The target is a HicB-like antitoxin domain protein, from a family associated with bacterial toxin-antitoxin systems. The site on it combines an acidic loop, a largely hydrophobic loop running into a strand, and one face of a helix.

Target sequence: MSRYSMIIQWSDEDQLFLVTIPEFSDRVIMPCTHGKTREDAIRSGEEVIEMYLEAWQAEGESIPEPSTLQIA

Starting binder, a nanobody: EVQLVESGGGLVQAGGSLRLSCAASGFTFSDYPMGWYRQAPGKQRVVVAGIFLSGVTNYPDSVKGRFTISRDNAKNTVYLQMNSLKPEDTAVYYCAKGMGPGDSSVHWGQGTQVTVSS

Computed backbone of the complex, before any changes:
């Protein structure tokens, strides 16, 4: 039930879909993970989100706030 | 054991340039994204550059166009070219290894001080 964003872009150089999580971008090296298919990239991105959230909570660090779309 | 050793820091005048190097060992370097963080006194550590396995890069707007990350997978080395330096770039700069196969931890080194004087 994570509300964090993912940007998934194909890289010809890597032959992979690369994942960027914008809300994490000042705390985590981006691109932060990848997948051979878009589905694999999404799954891997969710795993990365969970791992960082667990690590930050265990260390008592602040948690980035999710960005949500605004309705005008 | 993952080891990351930064070098190349120092004192430089505003508008100047520095090139940081990071020697990596203890992991298969080419399998991991690499990056640079910085931390000014009393501030949180923040990312200033990232580079993926074969060379896709990412930068925050504050350094985009001024900083360039690169990697040499044959030498297990990552670099940060810093141009047009400003006093606000003053910080300890840390090389970092991102997550990858077989290692779900971020690792970083001891850091190298960069001081930009006016």
């Amino acid at each position: 039930m994570s509300r964090y964003s993912m940007i998934i872009q194909w890289s010809d150089e890597d032959q992979l879909f690369l994942v960027t999580i914008p809300e994490f971008s000042d705390r985590v090296i981006m691109p932060c993970t990848h997948g051979k298919t878009r589905e694999d990239a999404i799954r891997s991105g969710e795993e990365v989100i969970e791992m960082y959230l667990e690590a930050w909570q265990a260390e008592g660090e602040s948690i980035p706030e999710p960005s949500t779309l605004q309705i005008a | 054991e993952v080891q990351l050793v930064e070098s190349g820091g120092g004192l430089v005048q505003a508008g100047g340039s520095l090139r940081l190097s990071c020697a990596a060992s203890g992991f298969t370097f080419s399998d991991y994204p690499m990056g640079w963080y910085r931390q000014a006194p009393g501030k949180q550590r923040v990312v200033v550059a990232g580079i993926f396995l074969s060379g896709v890069t990412n930068y925050p707007d504050s350094v985009k166009g001024r900083f360039t990350i690169s990697r040499d997978n044959a030498k297990n080395t990552v670099y940060l070219q810093m141009n047009s330096l400003k006093p606000e770039d003053t910080a300890v700069y840390y090389c970092a290894k991102g997550m990858g196969p077989g290692d779900s931890s971020v690792h970083w080194g001891q850091g190298t001080q960069v001081t930009v004087s006016s």

All structures and binding outcomes here come from computation, with nothing measured. Residues are numbered sequentially along each chain, without an antibody scheme.

At the outset, the binder's framework residues Y37 and V47 hold the target's D26–I29 stretch. CDR2 reaches from target E13 and D14 across to H34, while CDR3 rests on the helix at M51 and Y52. Each mutant is made from the best design so far, the parent sequence, and judged against it.

## S105D

Up, down, or flat: where does S105D send predicted binding? Flat. Neither serine nor aspartate at this CDR3 position keeps steady contact with the target, so the added charge seems to have little to act on. The parent sequence stays.

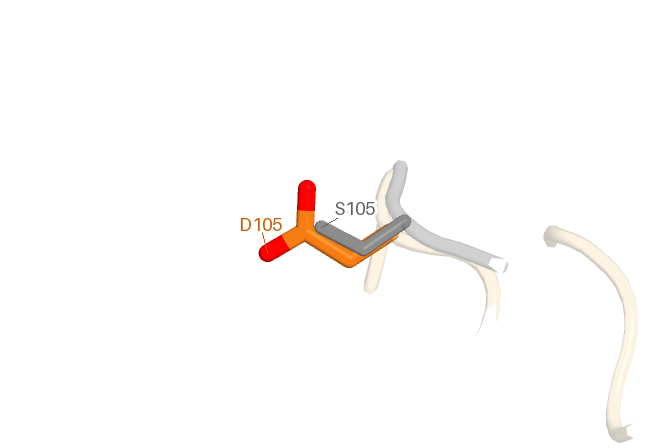
S105D, with the old side chain gray and the new one orange; target residues, blue in these close-ups, are too distant to appear here. Throughout, dashed lines are the polar contacts of just the one model drawn; the description keeps to bonds found in a majority of the models.

## F52W

Is F52W a predicted improvement or a regression in binding? A regression. In CDR2, F52 lies against target D14, L18, P31 and H34, whereas the tryptophan mutant cannot be placed reliably. The double ring may fit this patch poorly.

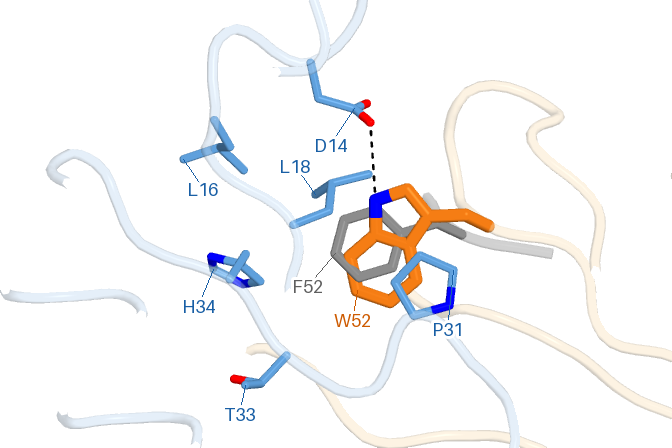
F52W beside target D14, L18, P31 and H34.

## I51F

What affinity change should we expect from I51F? A decrease. Binder I51 only grazes target I29 and M30, yet phenylalanine leaves the complex uncertain. Perhaps the ring disturbs the nanobody's own packing beneath CDR2.

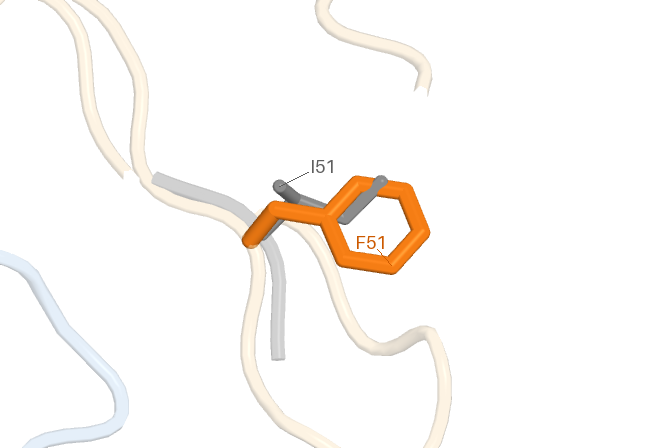
I51F overlaid on the parent pose, with no target residue in range.

## G50Y+V106F

Is predicted binding lower or higher after G50Y+V106F? Lower. Binder G50 brushes target I29 and M30, and V106 rests on target Y52. With both rings added, no dependable arrangement emerges. Crowding is plausible, but we cannot assign it to either mutation.

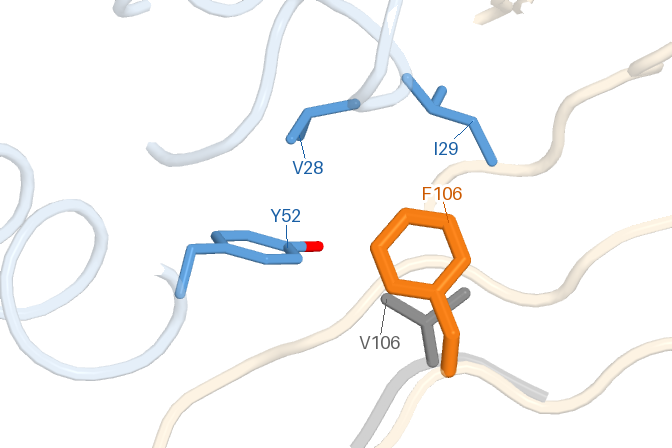
V106F overlaid on the parent pose, near target V28, I29 and Y52.

## V106Y

Does V106Y move computed binding up, move it down, or leave it flat? Flat. Tyrosine leans on target Y52 just as valine does, finding no new partner for its extra size. We keep valine.

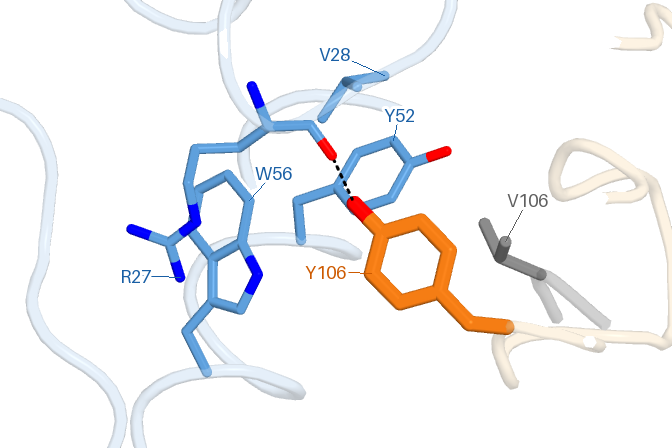
V106Y with target R27, V28, Y52 and W56.

## P33A+G35Y

Does modelled binding improve or regress with P33A+G35Y? It regresses sharply. Both CDR1 residues lightly touch target I29, with P33 also skimming P31, and the mutant has no trustworthy placement. Losing proline's rigidity or adding bulk at the glycine could each be responsible.

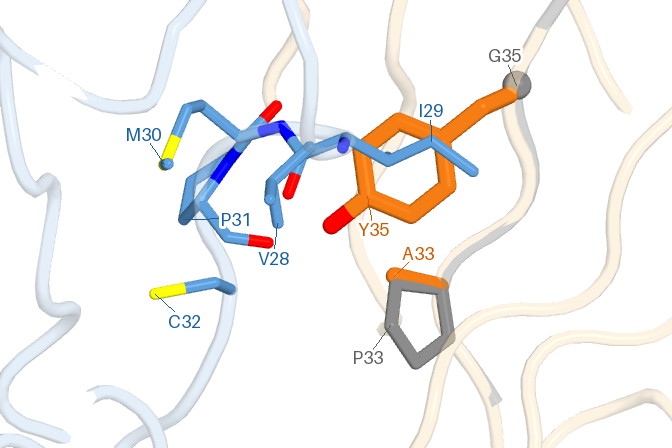
P33A+G35Y overlaid on the parent pose, along target V28 to C32.

## F52S+S104R

What is the expected affinity change for F52S+S104R? A large increase. Binder S52 gives up the ring's contact with target H34, but keeps L18 and P31 and hydrogen-bonds to D14. Its neighbour L53 takes over H34 and adds a backbone hydrogen bond to D14.

In CDR3, S104 hardly reaches target M51, whereas R104 lies along E50 and M51 and forms salt bridges with E50 and E54. A long, positive side chain suits that acidic helix, though we cannot divide the credit between the mutations. Despite some lost packing against target R27 and Y52, this becomes the parent sequence.

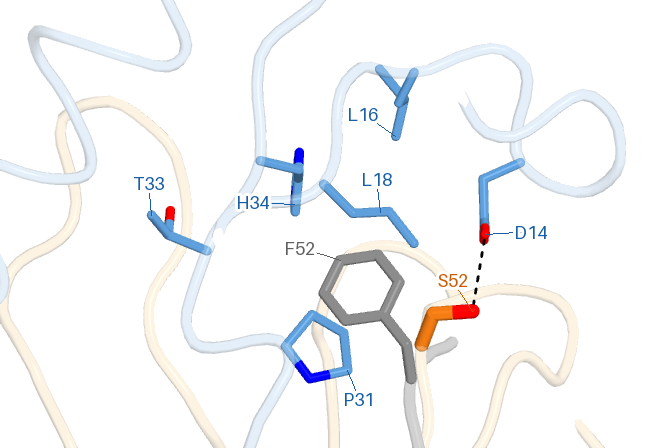
F52S among target D14, L18, P31 and H34.

## D31T

After D31T, is computed binding lower or higher? Much lower. Either residue makes only glancing contact with target H34. Elsewhere, binder L53 leaves H34, V56 leaves target E13, and G102 loses a backbone hydrogen bond to target E47. The effect looks indirect, and the local contact does not explain it.

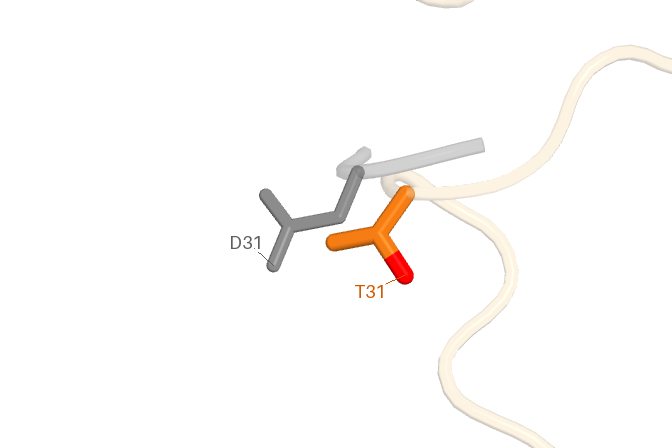
D31T, with no target residue near enough to draw.

## A96D

Up, down, or flat for predicted binding with A96D? Down. Binder position 96 still just brushes target I29, and M99 gains a backbone hydrogen bond to target T33. However, Y37 loses its bond to the backbone of target R27, and R104 its salt bridge to E50. A charge beside the hydrophobic loop may shift the fit.

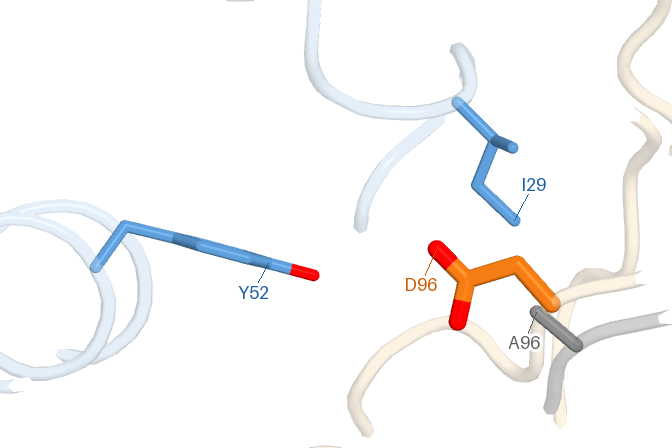
A96D near target I29 and Y52.

## L53N

For modelled binding, is L53N an improvement or a regression? A large regression. Binder L53 covers target H34 and bonds to D14 through its backbone; the asparagine mutant finds no convincing pose. Since asparagine offers the same backbone, the nonpolar side chain probably matters.

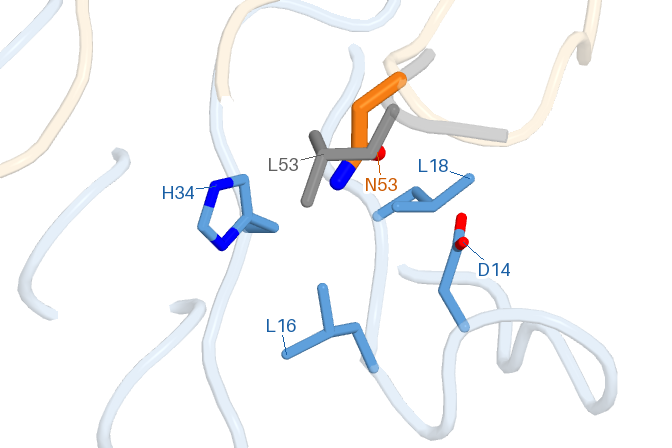
L53N with target D14, L16, L18 and H34.

## L53Y

What, then, should L53Y do to expected affinity? Decrease it greatly. Tyrosine offers plenty of packing surface, but leucine's contacts with target H34 and D14 give way to an uncertain complex. Taken with asparagine, this suggests that both shape and polarity count here.

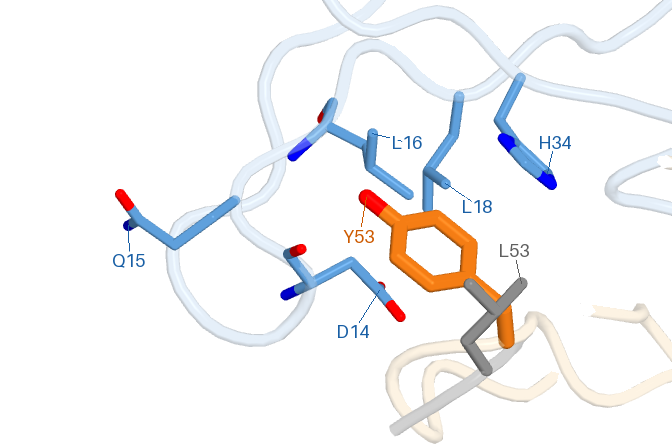
L53Y overlaid on the parent pose, near target D14, L18 and H34.

## V56L

Does V56L leave predicted binding lower or higher? Far lower. Binder V56 nestles against target E13 and L18, and with leucine the binder has no reliable placement. Both are hydrophobic, so valine's shorter, beta-branched shape may be what fits.

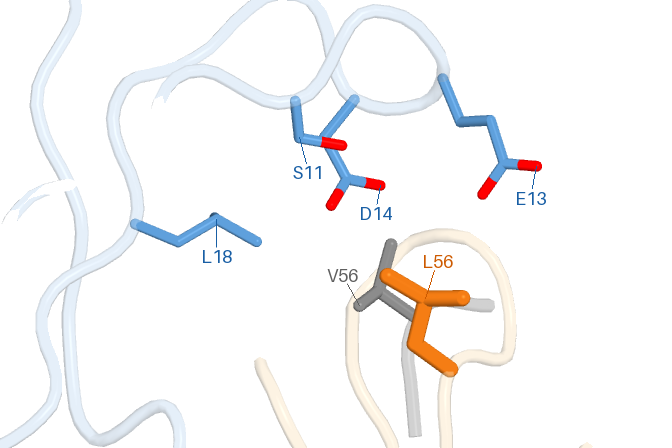
V56L beside target S11, E13, D14 and L18.

## S52Y

With S52Y, is computed binding up, down, or flat? Up. Serine's hydrogen bond to target D14 goes, but tyrosine spreads over L18, P31, C32, T33 and H34 and hydrogen-bonds to H34. A flat ring with a polar tip seems well matched to this strand.

Binder L53 lets go of D14 and H34, and V56 of E13, while Y37 and M99 regain their packing against target R27 and Y52, respectively. We carry S52Y forward.

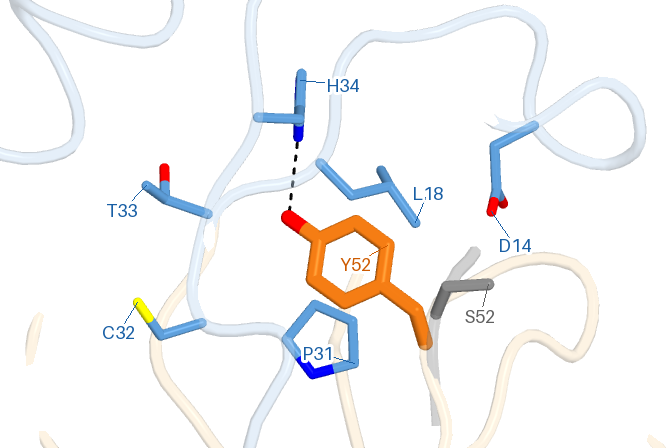
S52Y against target L18 and P31 to H34.

## G35Y

Is G35Y alone predicted to improve binding or set it back? To set it back badly. Binder G35 sits at the fringe of target I29, and tyrosine leaves no credible pose. With the mutation now isolated, we can infer that there is little room for a ring.

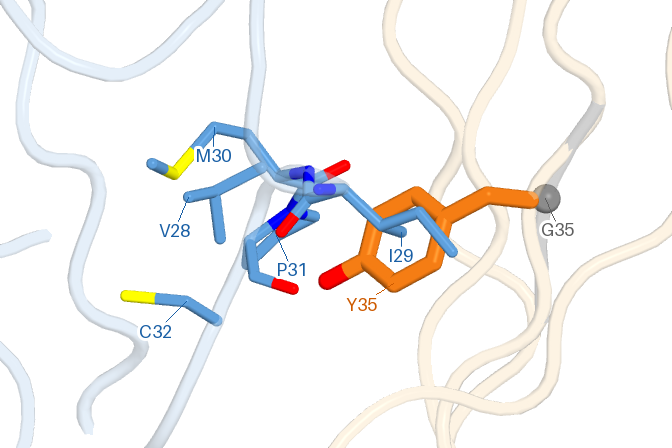
G35Y overlaid on the parent pose, facing target V28 to C32.

## S54R

What change in affinity is expected from S54R? An increase. Serine's side-chain hydrogen bonds to target E13 and D14 disappear, but arginine keeps the packing against both and the backbone bond to D14. Binder V56 also gains target P31. Positive charge beside two acids plausibly helps, although no salt bridge appears. R54 joins the parent sequence.

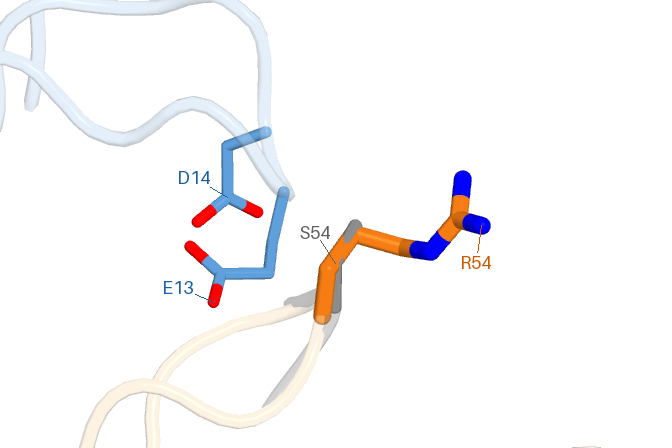
S54R beside target E13 and D14.

## Y52V

Is modelled binding lower or higher after the binder's Y52V mutation? Much lower. The pose becomes unreliable, presumably because valine can neither span target L18 and P31 to H34 as tyrosine does nor offer a hydrogen bond as serine does.

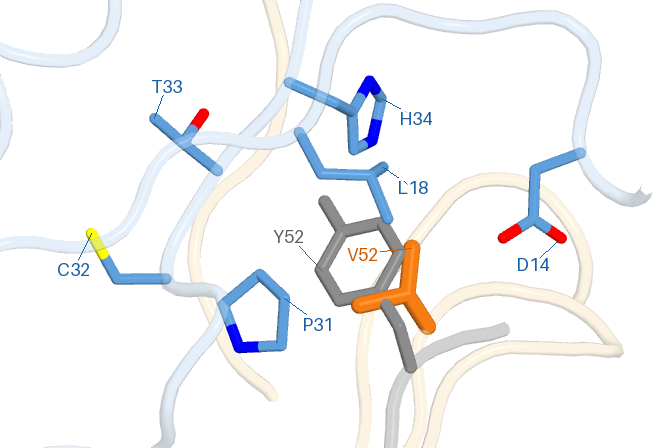
Y52V with target D14, L18 and P31 to H34.

## V56R

Up, down, or flat: how does V56R affect predicted binding? Down. Arginine retains target L18 and reaches the backbone of W10 with a hydrogen bond, but gives up valine's contact with P31. The new bond apparently does not repay the loss of compact packing.

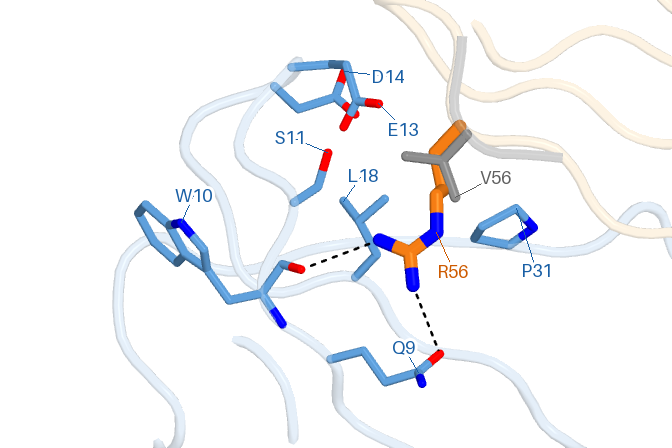
V56R near target W10, L18 and P31.

## Y52G

Is Y52G in the binder an improvement or a regression in computed binding? A severe regression. Glycine removes the side chain that covers target L18 and P31 to H34, and no dependable complex remains. Added flexibility in CDR2 may compound the loss.

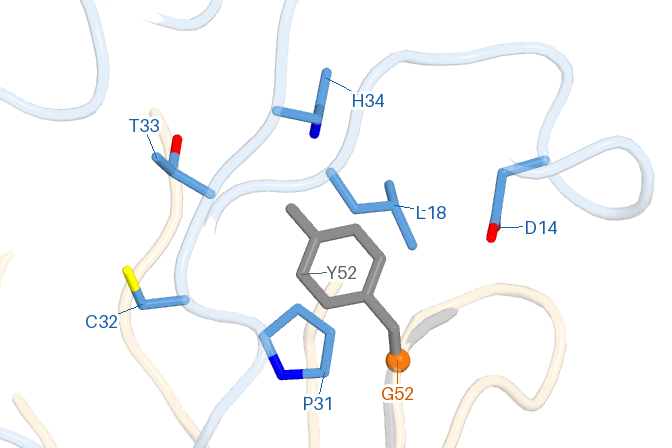
Y52G overlaid on the parent pose, by target L18 and P31 to H34.

## G35F+R54K

How is affinity expected to change with G35F+R54K? It falls steeply. In the parent sequence, G35 grazes target I29 and R54 lies against E13 and D14; the mutant cannot be positioned with confidence. Lysine preserves the charge, and G35Y makes the ring a suspect, but neither mutation is tested alone.

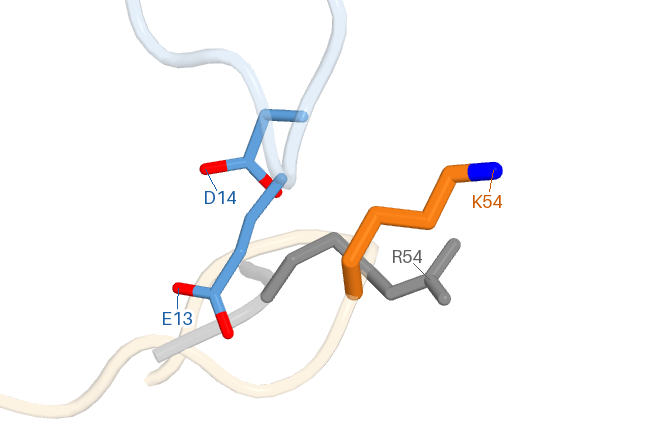
R54K next to target E13 and D14.

## What the target wants

The best design carries F52Y+S54R+S104R relative to the start, and is predicted to bind far better.

Its sequence: EVQLVESGGGLVQAGGSLRLSCAASGFTFSDYPMGWYRQAPGKQRVVVAGIYLRGVTNYPDSVKGRFTISRDNAKNTVYLQMNSLKPEDTAVYYCAKGMGPGDRSVHWGQGTQVTVSS

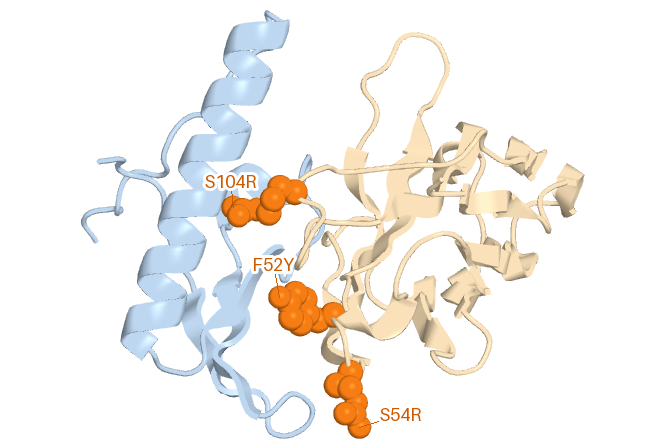
The final complex, with the target pale blue, the binder pale orange and side chains that differ from the start as orange spheres.

The predictions favor tyrosine at binder position 52, covering target L18 and P31 to H34 and hydrogen-bonding to the histidine. They favor arginine at 54, beside the acidic E13 and D14, and a compact valine at 56. Arginine at 104 rests on target M51, although it is never tested alone and its salt bridges are absent from the final model.

Around these, binder Y37 and V47 hold the target's D26–I29 stretch through packing and hydrogen bonds to its backbone. Binder N58 meets target M30, while M99 and V106 offer hydrophobic surface to the helix.

The predictions also favor keeping the binder's D31, I51 and L53. They discourage a ring at 35, aspartate at 96, longer side chains at 56, and tryptophan, valine or glycine at 52. Even positions that scarcely touch the target can be costly to change.